The target, an ArsR family transcriptional regulator: MKLEIICTRAEADQKQLERCRETLNETSKNIEEISRIMAMAGNEVRLKILFLLSQEKELCPCDFADILEMSVPAISQHIRKMKDVGVITSRRAGQTLFYSLLDKSSDILGKAFSNINDNRKVA

The starting design, a 66-residue minibinder: GPSPRVRRRYRELKAALRRFRARGFDGDADEYERFLAGIMADPDSEQDDVDDIDILTAGAERRYLQ

Modelled complex:
């Protein structure tokens, strides 16, 4: 009977590790961008805003304030953060600003929205 | 100092908040004023500041109509 050596860090596959390092190096900008978008969505208030925009074409900050029962200044802080990161975009109609999801945000967050919308999973 | 566009929006919001307070919404108006003071003390781009002030003005006016 021979004892098998259990894998340690000293016996790690160096070719596999180097491939992983090269992969991260080549994708670092995309990881940073997606990380920023996910960080925005990791806040419950902002995730509610984003989910509402996935269900409606566009909404204004007053609509979010009414729906979420929050003040307009409090909503505006969240909207500004998401706009600055590039998660949402705005269009102006007179003095009203309407917000919508950028296509990239819809793509990246789409499975989260789908899971929120599925009654079997959210119950 | 702030641009003429930003100063005009500031004055318009202050007027809206005065009307808002006159209808009994003093507590909420204080929050709007704190946000507005932050904009004026640490401005961003002119368009971003105008947009932020217009959002606040619309909020005050929408609450007034309710």
């Amino acid at each position: 009977m021979k004892l098998e050596i259990i894998c340690t860090r000293a016996e790690a596959d160096q070719k596999q590790l180097e491939r992983c390092r090269e992969t991260l190096n080549e994708t670092s900008k995309n990881i940073e961008e997606i990380s920023r978008i996910m960080a925005m969505a990791g806040n419950e208030v902002r995730l509610k805003i984003l989910f509402l925009l996935s269900q409606e074409k566009e909404l204004c900050p007053c609509d979010f304030a009414d729906i979420l029962e929050m003040s307009v200044p409090a909503i505006s802080q969240h909207i500004r953060k998401m706009k600055d990161v590039g998660v949402i975009t705005s269009r102006r109609a007179g003095q009203t600003l309407f917000y919508s999801l950028l296509d990239k945000s819809s793509d990246i967050l789409g499975k989260a929205f789908s899971n929120i919308n599925d009654n079997r999973k959210v119950a | 100092g702030p641009s003429p566009r930003v100063r005009r929006r500031y004055r318009e919001l202050k007027a809206a908040l005065r009307r808002f307070r006159a209808r009994g919404f003093d507590g909420d108006a204080d929050e709007y004023e704190r946000f507005l003071a932050g904009i004026m003390a640490d401005p961003d781009s002119e368009q971003d500041d105008v947009d932020d002030i217009d959002i606040l003005t619309a909020g005050a006016e929408r609450r007034y109509l309710q």

The target's site combines a basic stretch (R80, K83, R92), acidic spots (D63, D66, D84) and nonpolar surfaces (P61, P73, L97). The binder meets it mainly through helix 2, helix 3 and the loop between them. Each mutant is compared with the baseline, the best design so far. Every structure and outcome here reflects a computer model's view of the interface, not a laboratory measurement.

## Mutant 1

What happens when binder helix 3 takes the swaps D51L and I55Y?

Binding is predicted to diminish sharply. In the baseline, D51 forms a salt bridge with target R92, and I55 rests against target P61 and L97. The mutant cannot be placed reliably, but leucine cannot keep that charge pair, and tyrosine may be too bulky for isoleucine's spot.

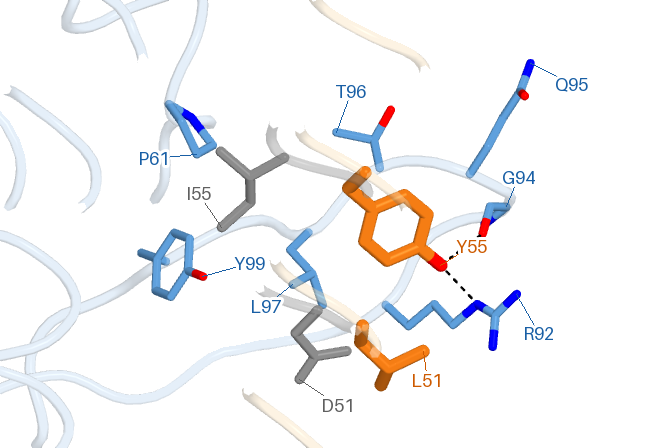
D51L and I55Y, with old side chains in gray, new ones in orange, and target residues including P61, R92 and L97 in blue. Each close-up shows one of several predicted models, with close polar atoms joined by dashes; the text counts only contacts that most of the models share.

## Mutant 2

How do V50W and G59L, both enlarging helix 3 residues, fare?

They are predicted to diminish binding greatly. V50 only grazes target R92, and G59 lies just within reach of target C62 and V72. No dependable binding arrangement emerges afterward. Glycine may allow a close approach that leucine blocks, though the tryptophan could also be responsible.

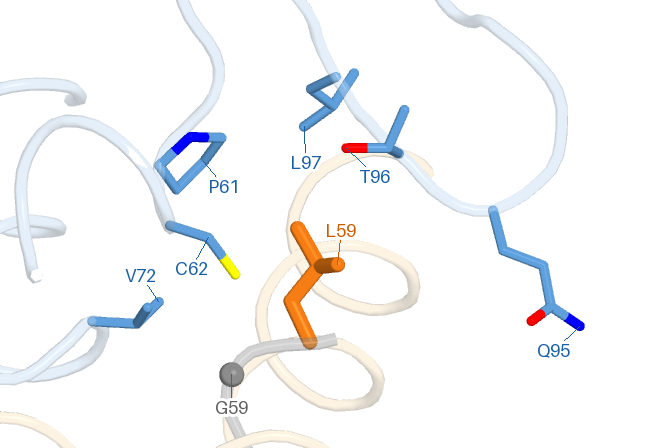
G59L near target P61, C62 and V72.

## Mutant 3

What about two tyrosines on helix 3, D48Y and G59Y?

Predicted binding diminishes steeply, and the binder's position becomes uncertain. D48Y removes the charge that pairs with target R80 and K83, while G59Y puts a large ring where there was no side chain. Crowding at binder position 59 would fit this mutant and the previous one, but neither isolates it.

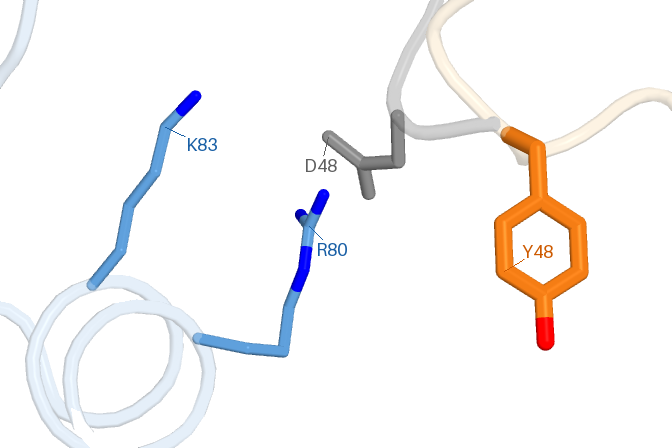
D48Y beside target R80 and K83.

## Mutant 4

What comes of F35L in helix 2 with I55E in helix 3?

The pair is predicted to diminish binding. L35 keeps phenylalanine's contacts with target P73 and Q77. E55 still lies against target P61 and L97 and adds a hydrogen bond to target Y99. That bond may not repay the cost of drawing a charged group out of water into a largely nonpolar spot.

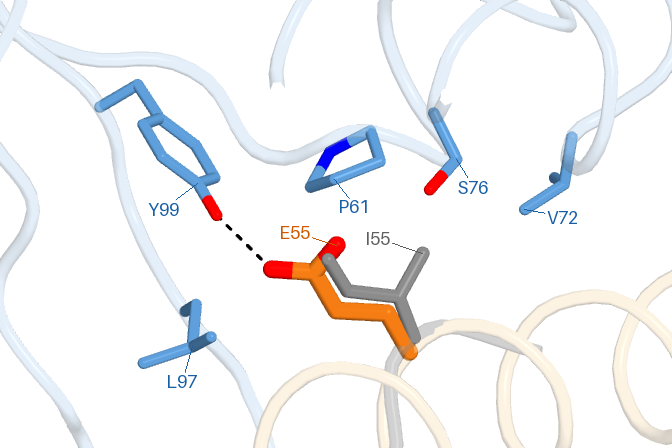
I55E among target P61, L97 and Y99.

## Mutant 5

How does the binder respond to D44E in the loop and R62W in helix 3?

Its binding is expected to diminish. W62 lies against target C62 and D66 but gives up arginine's salt bridges to target D63 and D66. E44 still pairs with target R80, yet approaches the like-charged target D84, and binder D48 loses its hold on R80. Poorer charge matching at either place could explain the decline.

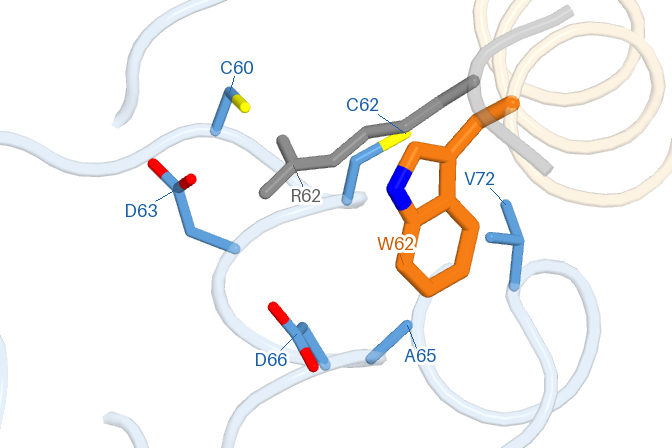
R62W with target C62, D63 and D66.

## Mutant 6

What if D44E is combined with D51L?

This is predicted to diminish binding severely, leaving no trustworthy arrangement to inspect. The original aspartates pair with target R80 and R92, respectively. Glutamate keeps its charge while leucine does not, so suspicion falls on D51L, although both swaps have already appeared in weaker mutants.

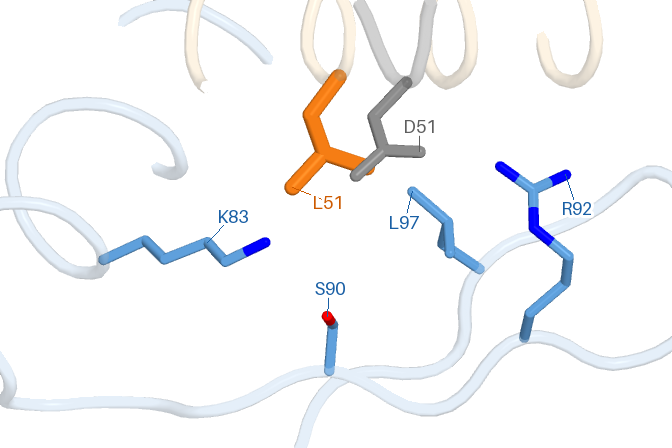
D51L near target K83, S90, R92 and L97.

## Mutant 7

What do D51G and L56P do in helix 3?

They greatly diminish predicted binding. Glycine removes the side chain that reaches target R92 and L97, and proline replaces a leucine resting on target P73. Both newcomers tend to destabilize helices, which may be why the model cannot settle on a placement.

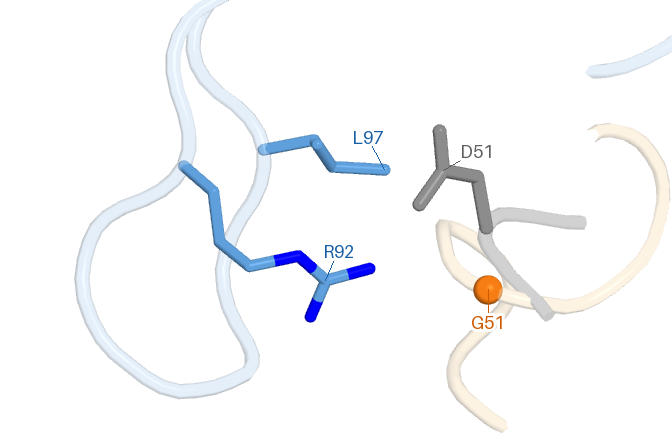
D51G, with the mutant laid onto the earlier design's pose, beside target R92 and L97.

## Mutant 8

Does it matter if helix 1 takes K14V and the loop takes D44G?

Predicted binding is essentially unchanged, so the starting design remains the baseline. Binder position 14 makes no lasting target contact. G44 gives up the salt bridge to target R80, but binder D49 forms one instead, which may compensate.

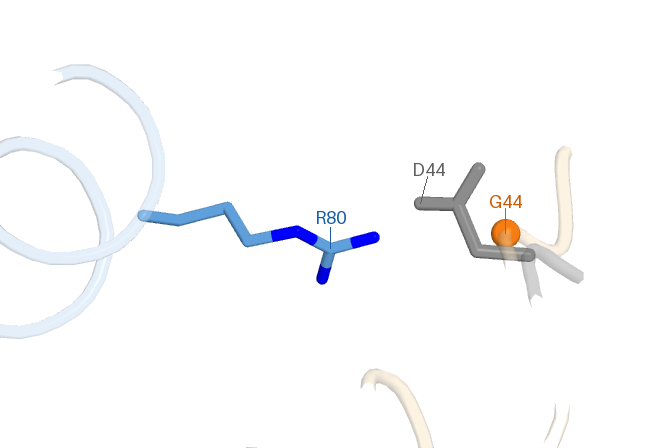
D44G next to target R80.

## Mutant 9

What follows from G27A in helix 2 and the charge reversal D44K?

These swaps are predicted to boost binding, and both enter the baseline. K44 still lies against target R80, despite their like charges, and now forms a salt bridge with target D84. Binder D48 meanwhile lets go of R80. A27 has no steady contact but may stabilize its helix, so the credit cannot be assigned to either swap.

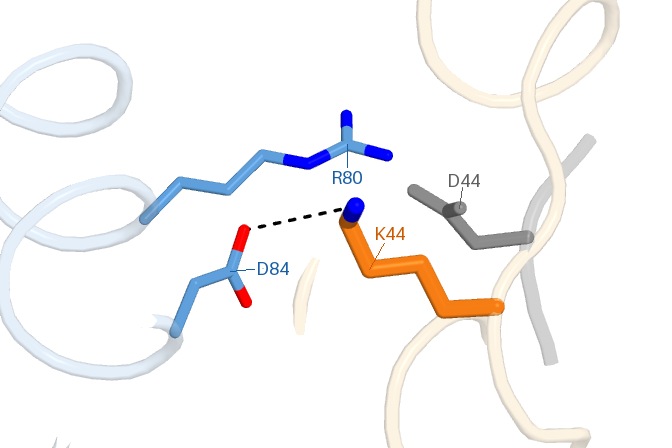
D44K with target R80 and D84.

## Mutant 10

How do the neighboring helix 3 swaps D48W and D49T turn out?

Predicted binding gets a boost, and both are carried forward. Binder position 48 trades a salt bridge with target K83 for a broad ring lying against target K83 and D84, while binder D51 picks up the pairing with K83. T49 makes no regular target contact, so any contribution from it is probably indirect.

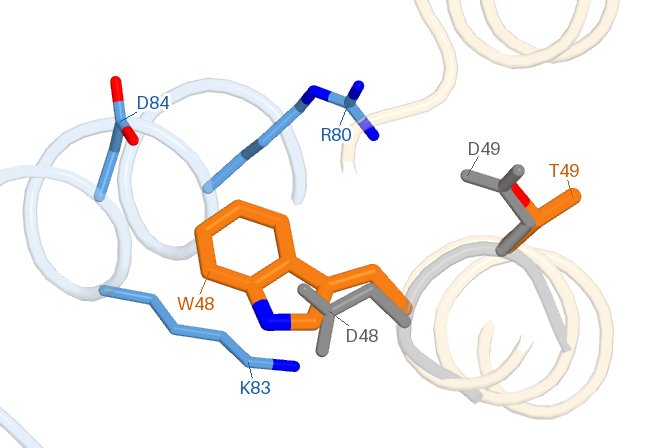
D48W and D49T near target R80, K83 and D84.

## Mutant 11

What is the effect of F35H in helix 2 with D42N in the loop?

Binding is predicted to hold steady, and neither swap is kept. H35 preserves the contacts with target P73, S76 and Q77 and adds a hydrogen bond to S76. N42 loses the backbone hydrogen bond to target R80. The gain and loss may cancel, or both may be minor.

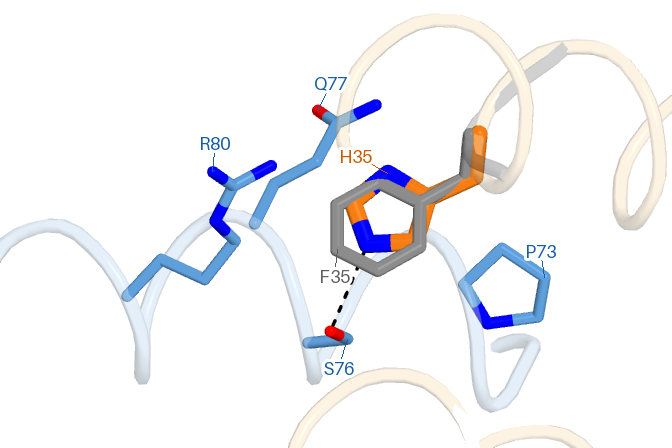
F35H against target P73, S76 and Q77.

## Mutant 12

What happens when K44N and R62Y remove two positive charges from the binder?

The model predicts sharply diminished binding. N44 loses lysine's salt bridge to target D84 and its contact with target R80. Y62 still touches target C62 and hydrogen-bonds to target D66, but the salt bridges to D63 and D66 are gone. As in mutant 5, an aromatic ring seems a poor substitute for arginine beside these target acids.

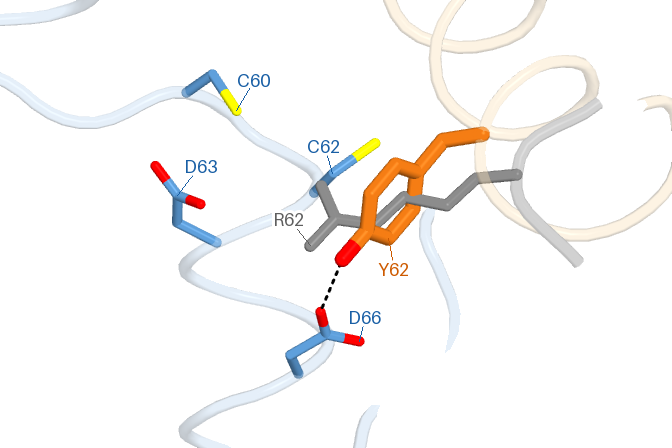
R62Y beside target C62, D63 and D66.

## Mutant 13

Where do I39D in helix 2 and D51Y in helix 3 lead?

They are predicted to diminish binding greatly, and no reliable complex emerges. I39, which only brushes target R80, becomes charged, while tyrosine at binder position 51 cannot keep the salt bridges to target K83 and R92. Losing this aspartate is again a plausible cause, though I39D may share the blame.

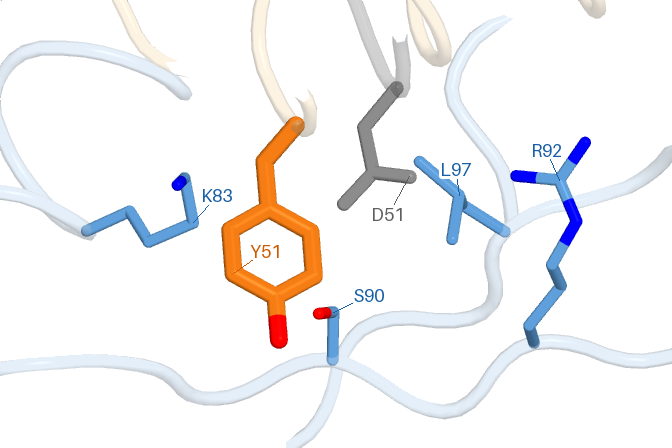
D51Y among target K83, S90, R92 and L97.

## Mutant 14

What if D26R in helix 2 accompanies W48D, which restores the starting aspartate?

Predicted binding stays about level, and the baseline keeps D26 and W48. D48 regains its salt bridge with target K83 as binder D51 loses its own, and it sits near the like-charged target D84. R26 makes no lasting contact. Unless R26 compensates indirectly, tryptophan may not be the main reason for mutant 10's gain.

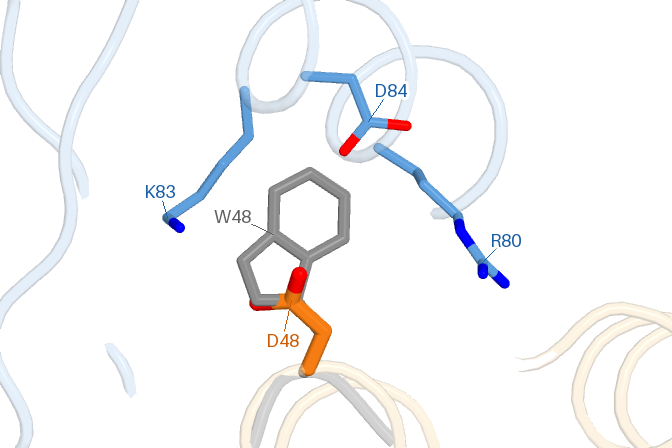
W48D with target R80, K83 and D84.

## Mutant 15

How does I39D fare alongside D52E in helix 3?

Together they are expected to diminish binding steeply. D39 gains a salt bridge to target R80, but E52 loses its own and hydrogen-bonds to target S76 instead. Binder D42 and K44 also lose contacts with R80. One new charge pair apparently cannot make up for disturbing the group around this arginine.

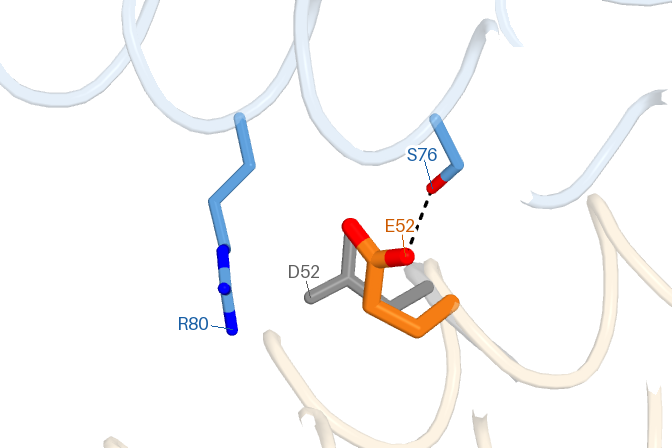
D52E near target S76 and R80.

## Mutant 16

What results from F20V in helix 1 and F35Q in helix 2?

The pair is predicted to boost binding and joins the baseline. Q35 stays against target P73 and S76, while its amide can supply the new hydrogen bonds to target S76 and Q77, a plausible match for this partly polar surface. Binder I39 and D52 settle against target R80 as binder K44 leaves it, and binder R63 bonds to the backbone of target A65. V20 has no steady target contact but could alter how the helices sit together.

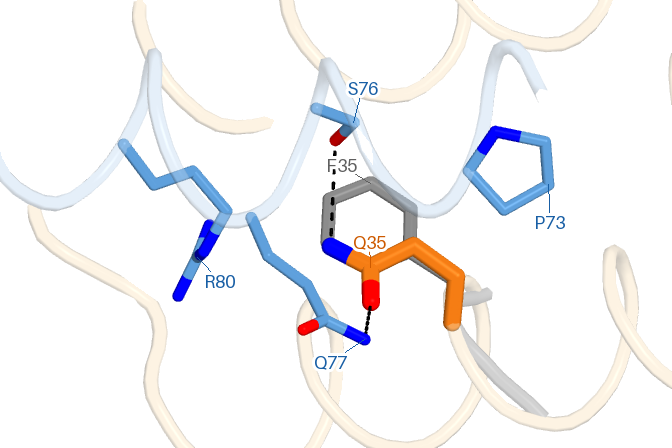
F35Q with target P73, S76, Q77 and R80.

## Mutant 17

Does shortening two binder side chains, with E12A and E31D, change anything?

There is little predicted difference in binding, and the baseline stands. In helix 2, D31 keeps the hydrogen bond to target S71 and the contact with target P73, so either acid seems long enough. Position 12 in helix 1 makes no regular contact. Binder R63 loses its bond to target A65 at no evident cost.

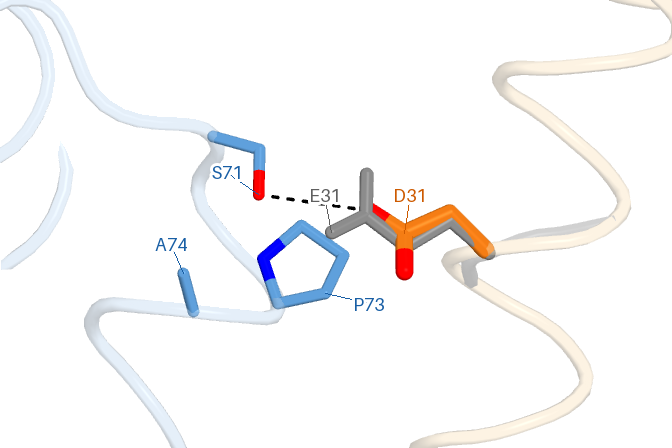
E31D beside target S71, P73 and A74.

## Mutant 18

What about K44G in the loop with A58Q in helix 3?

Binding is expected to stay much the same, so neither swap is adopted. G44 forfeits the salt bridge to target D84. Where alanine only skimmed target C62, Q58 reaches target T96 and hydrogen-bonds to it. This may offset the loss, or the lysine's bridge may simply matter little.

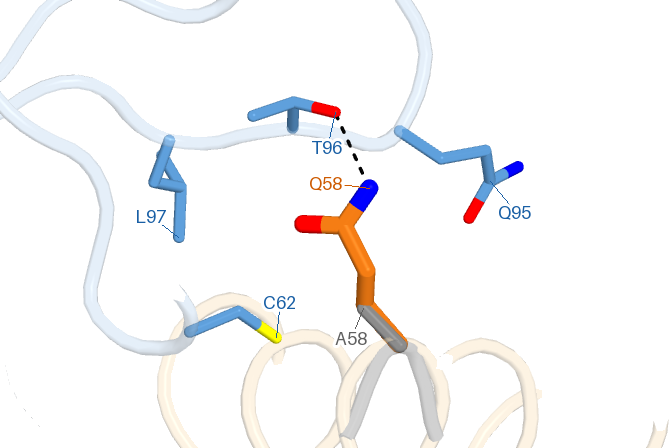
A58Q near target C62, Q95, T96 and L97.

## Mutant 19

How do D51F and D52E, side by side on helix 3, perform?

They are predicted to diminish binding sharply. F51 lies against target S90, R92 and L97 but cannot form the salt bridge to R92. E52 keeps its bridge to target R80 and loses the one to target K83. The ring's added surface seems not to replace the charge pairing of two short aspartates.

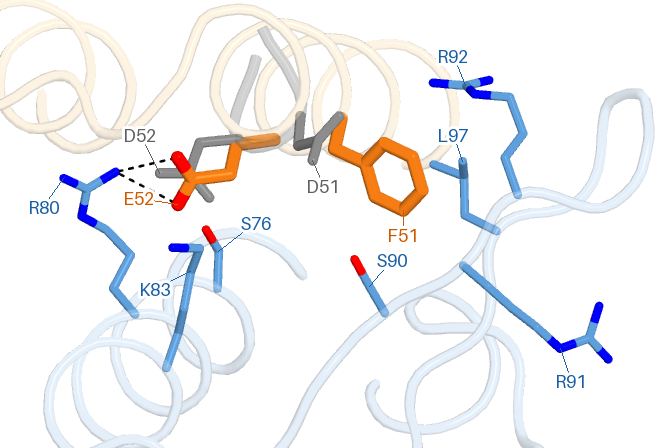
D51F and D52E with target R80, K83, S90, R92 and L97.

## The best design

Which design comes out on top?

Mutant 16 does, with far better predicted binding than the start. It carries F20V, G27A, F35Q, D44K, D48W and D49T.

Its sequence: GPSPRVRRRYRELKAALRRVRARGFDADADEYERQLAGIMADPKSEQWTVDDIDILTAGAERRYLQ

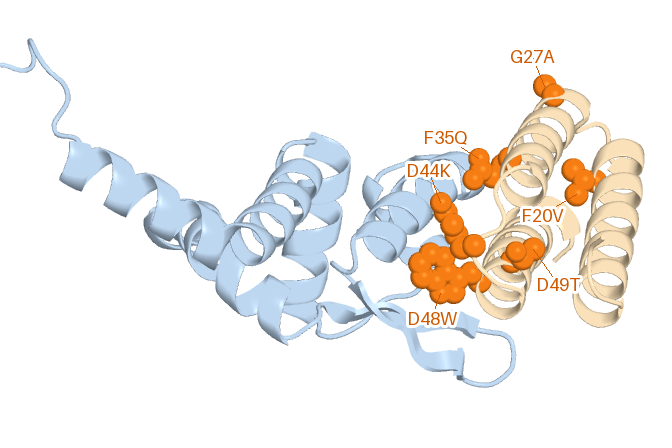
The whole final complex, with the target in pale blue, the binder in pale orange, and side chains that differ from the start as orange spheres.

## The target's preferences

What does this target want from a binder?

The predictions favor charges matched to each part of the site: binder D51 and D54 facing target R92, binder D52 facing target R80 and K83, and binder R62 facing target D63 and D66. Between these, they favor nonpolar side chains, with binder I55 on target P61, L97 and Y99, and binder L56 on target P73. At binder position 35, the best design has a glutamine that hydrogen-bonds to target S76 and Q77. Binder K44 and W48 suit the area around target D84 but appear replaceable, and either acid serves at binder position 31.

The predictions argue against removing the binder's acid at 51, lengthening the one at 52, or making 62 aromatic. They also disfavor an acid at 39 or 55, added bulk at 55 or 59, and proline within helix 3. Because every mutant carries two swaps, each of these preferences is an inference, best supported where it recurs with different partners, as it does for aspartate at binder position 51.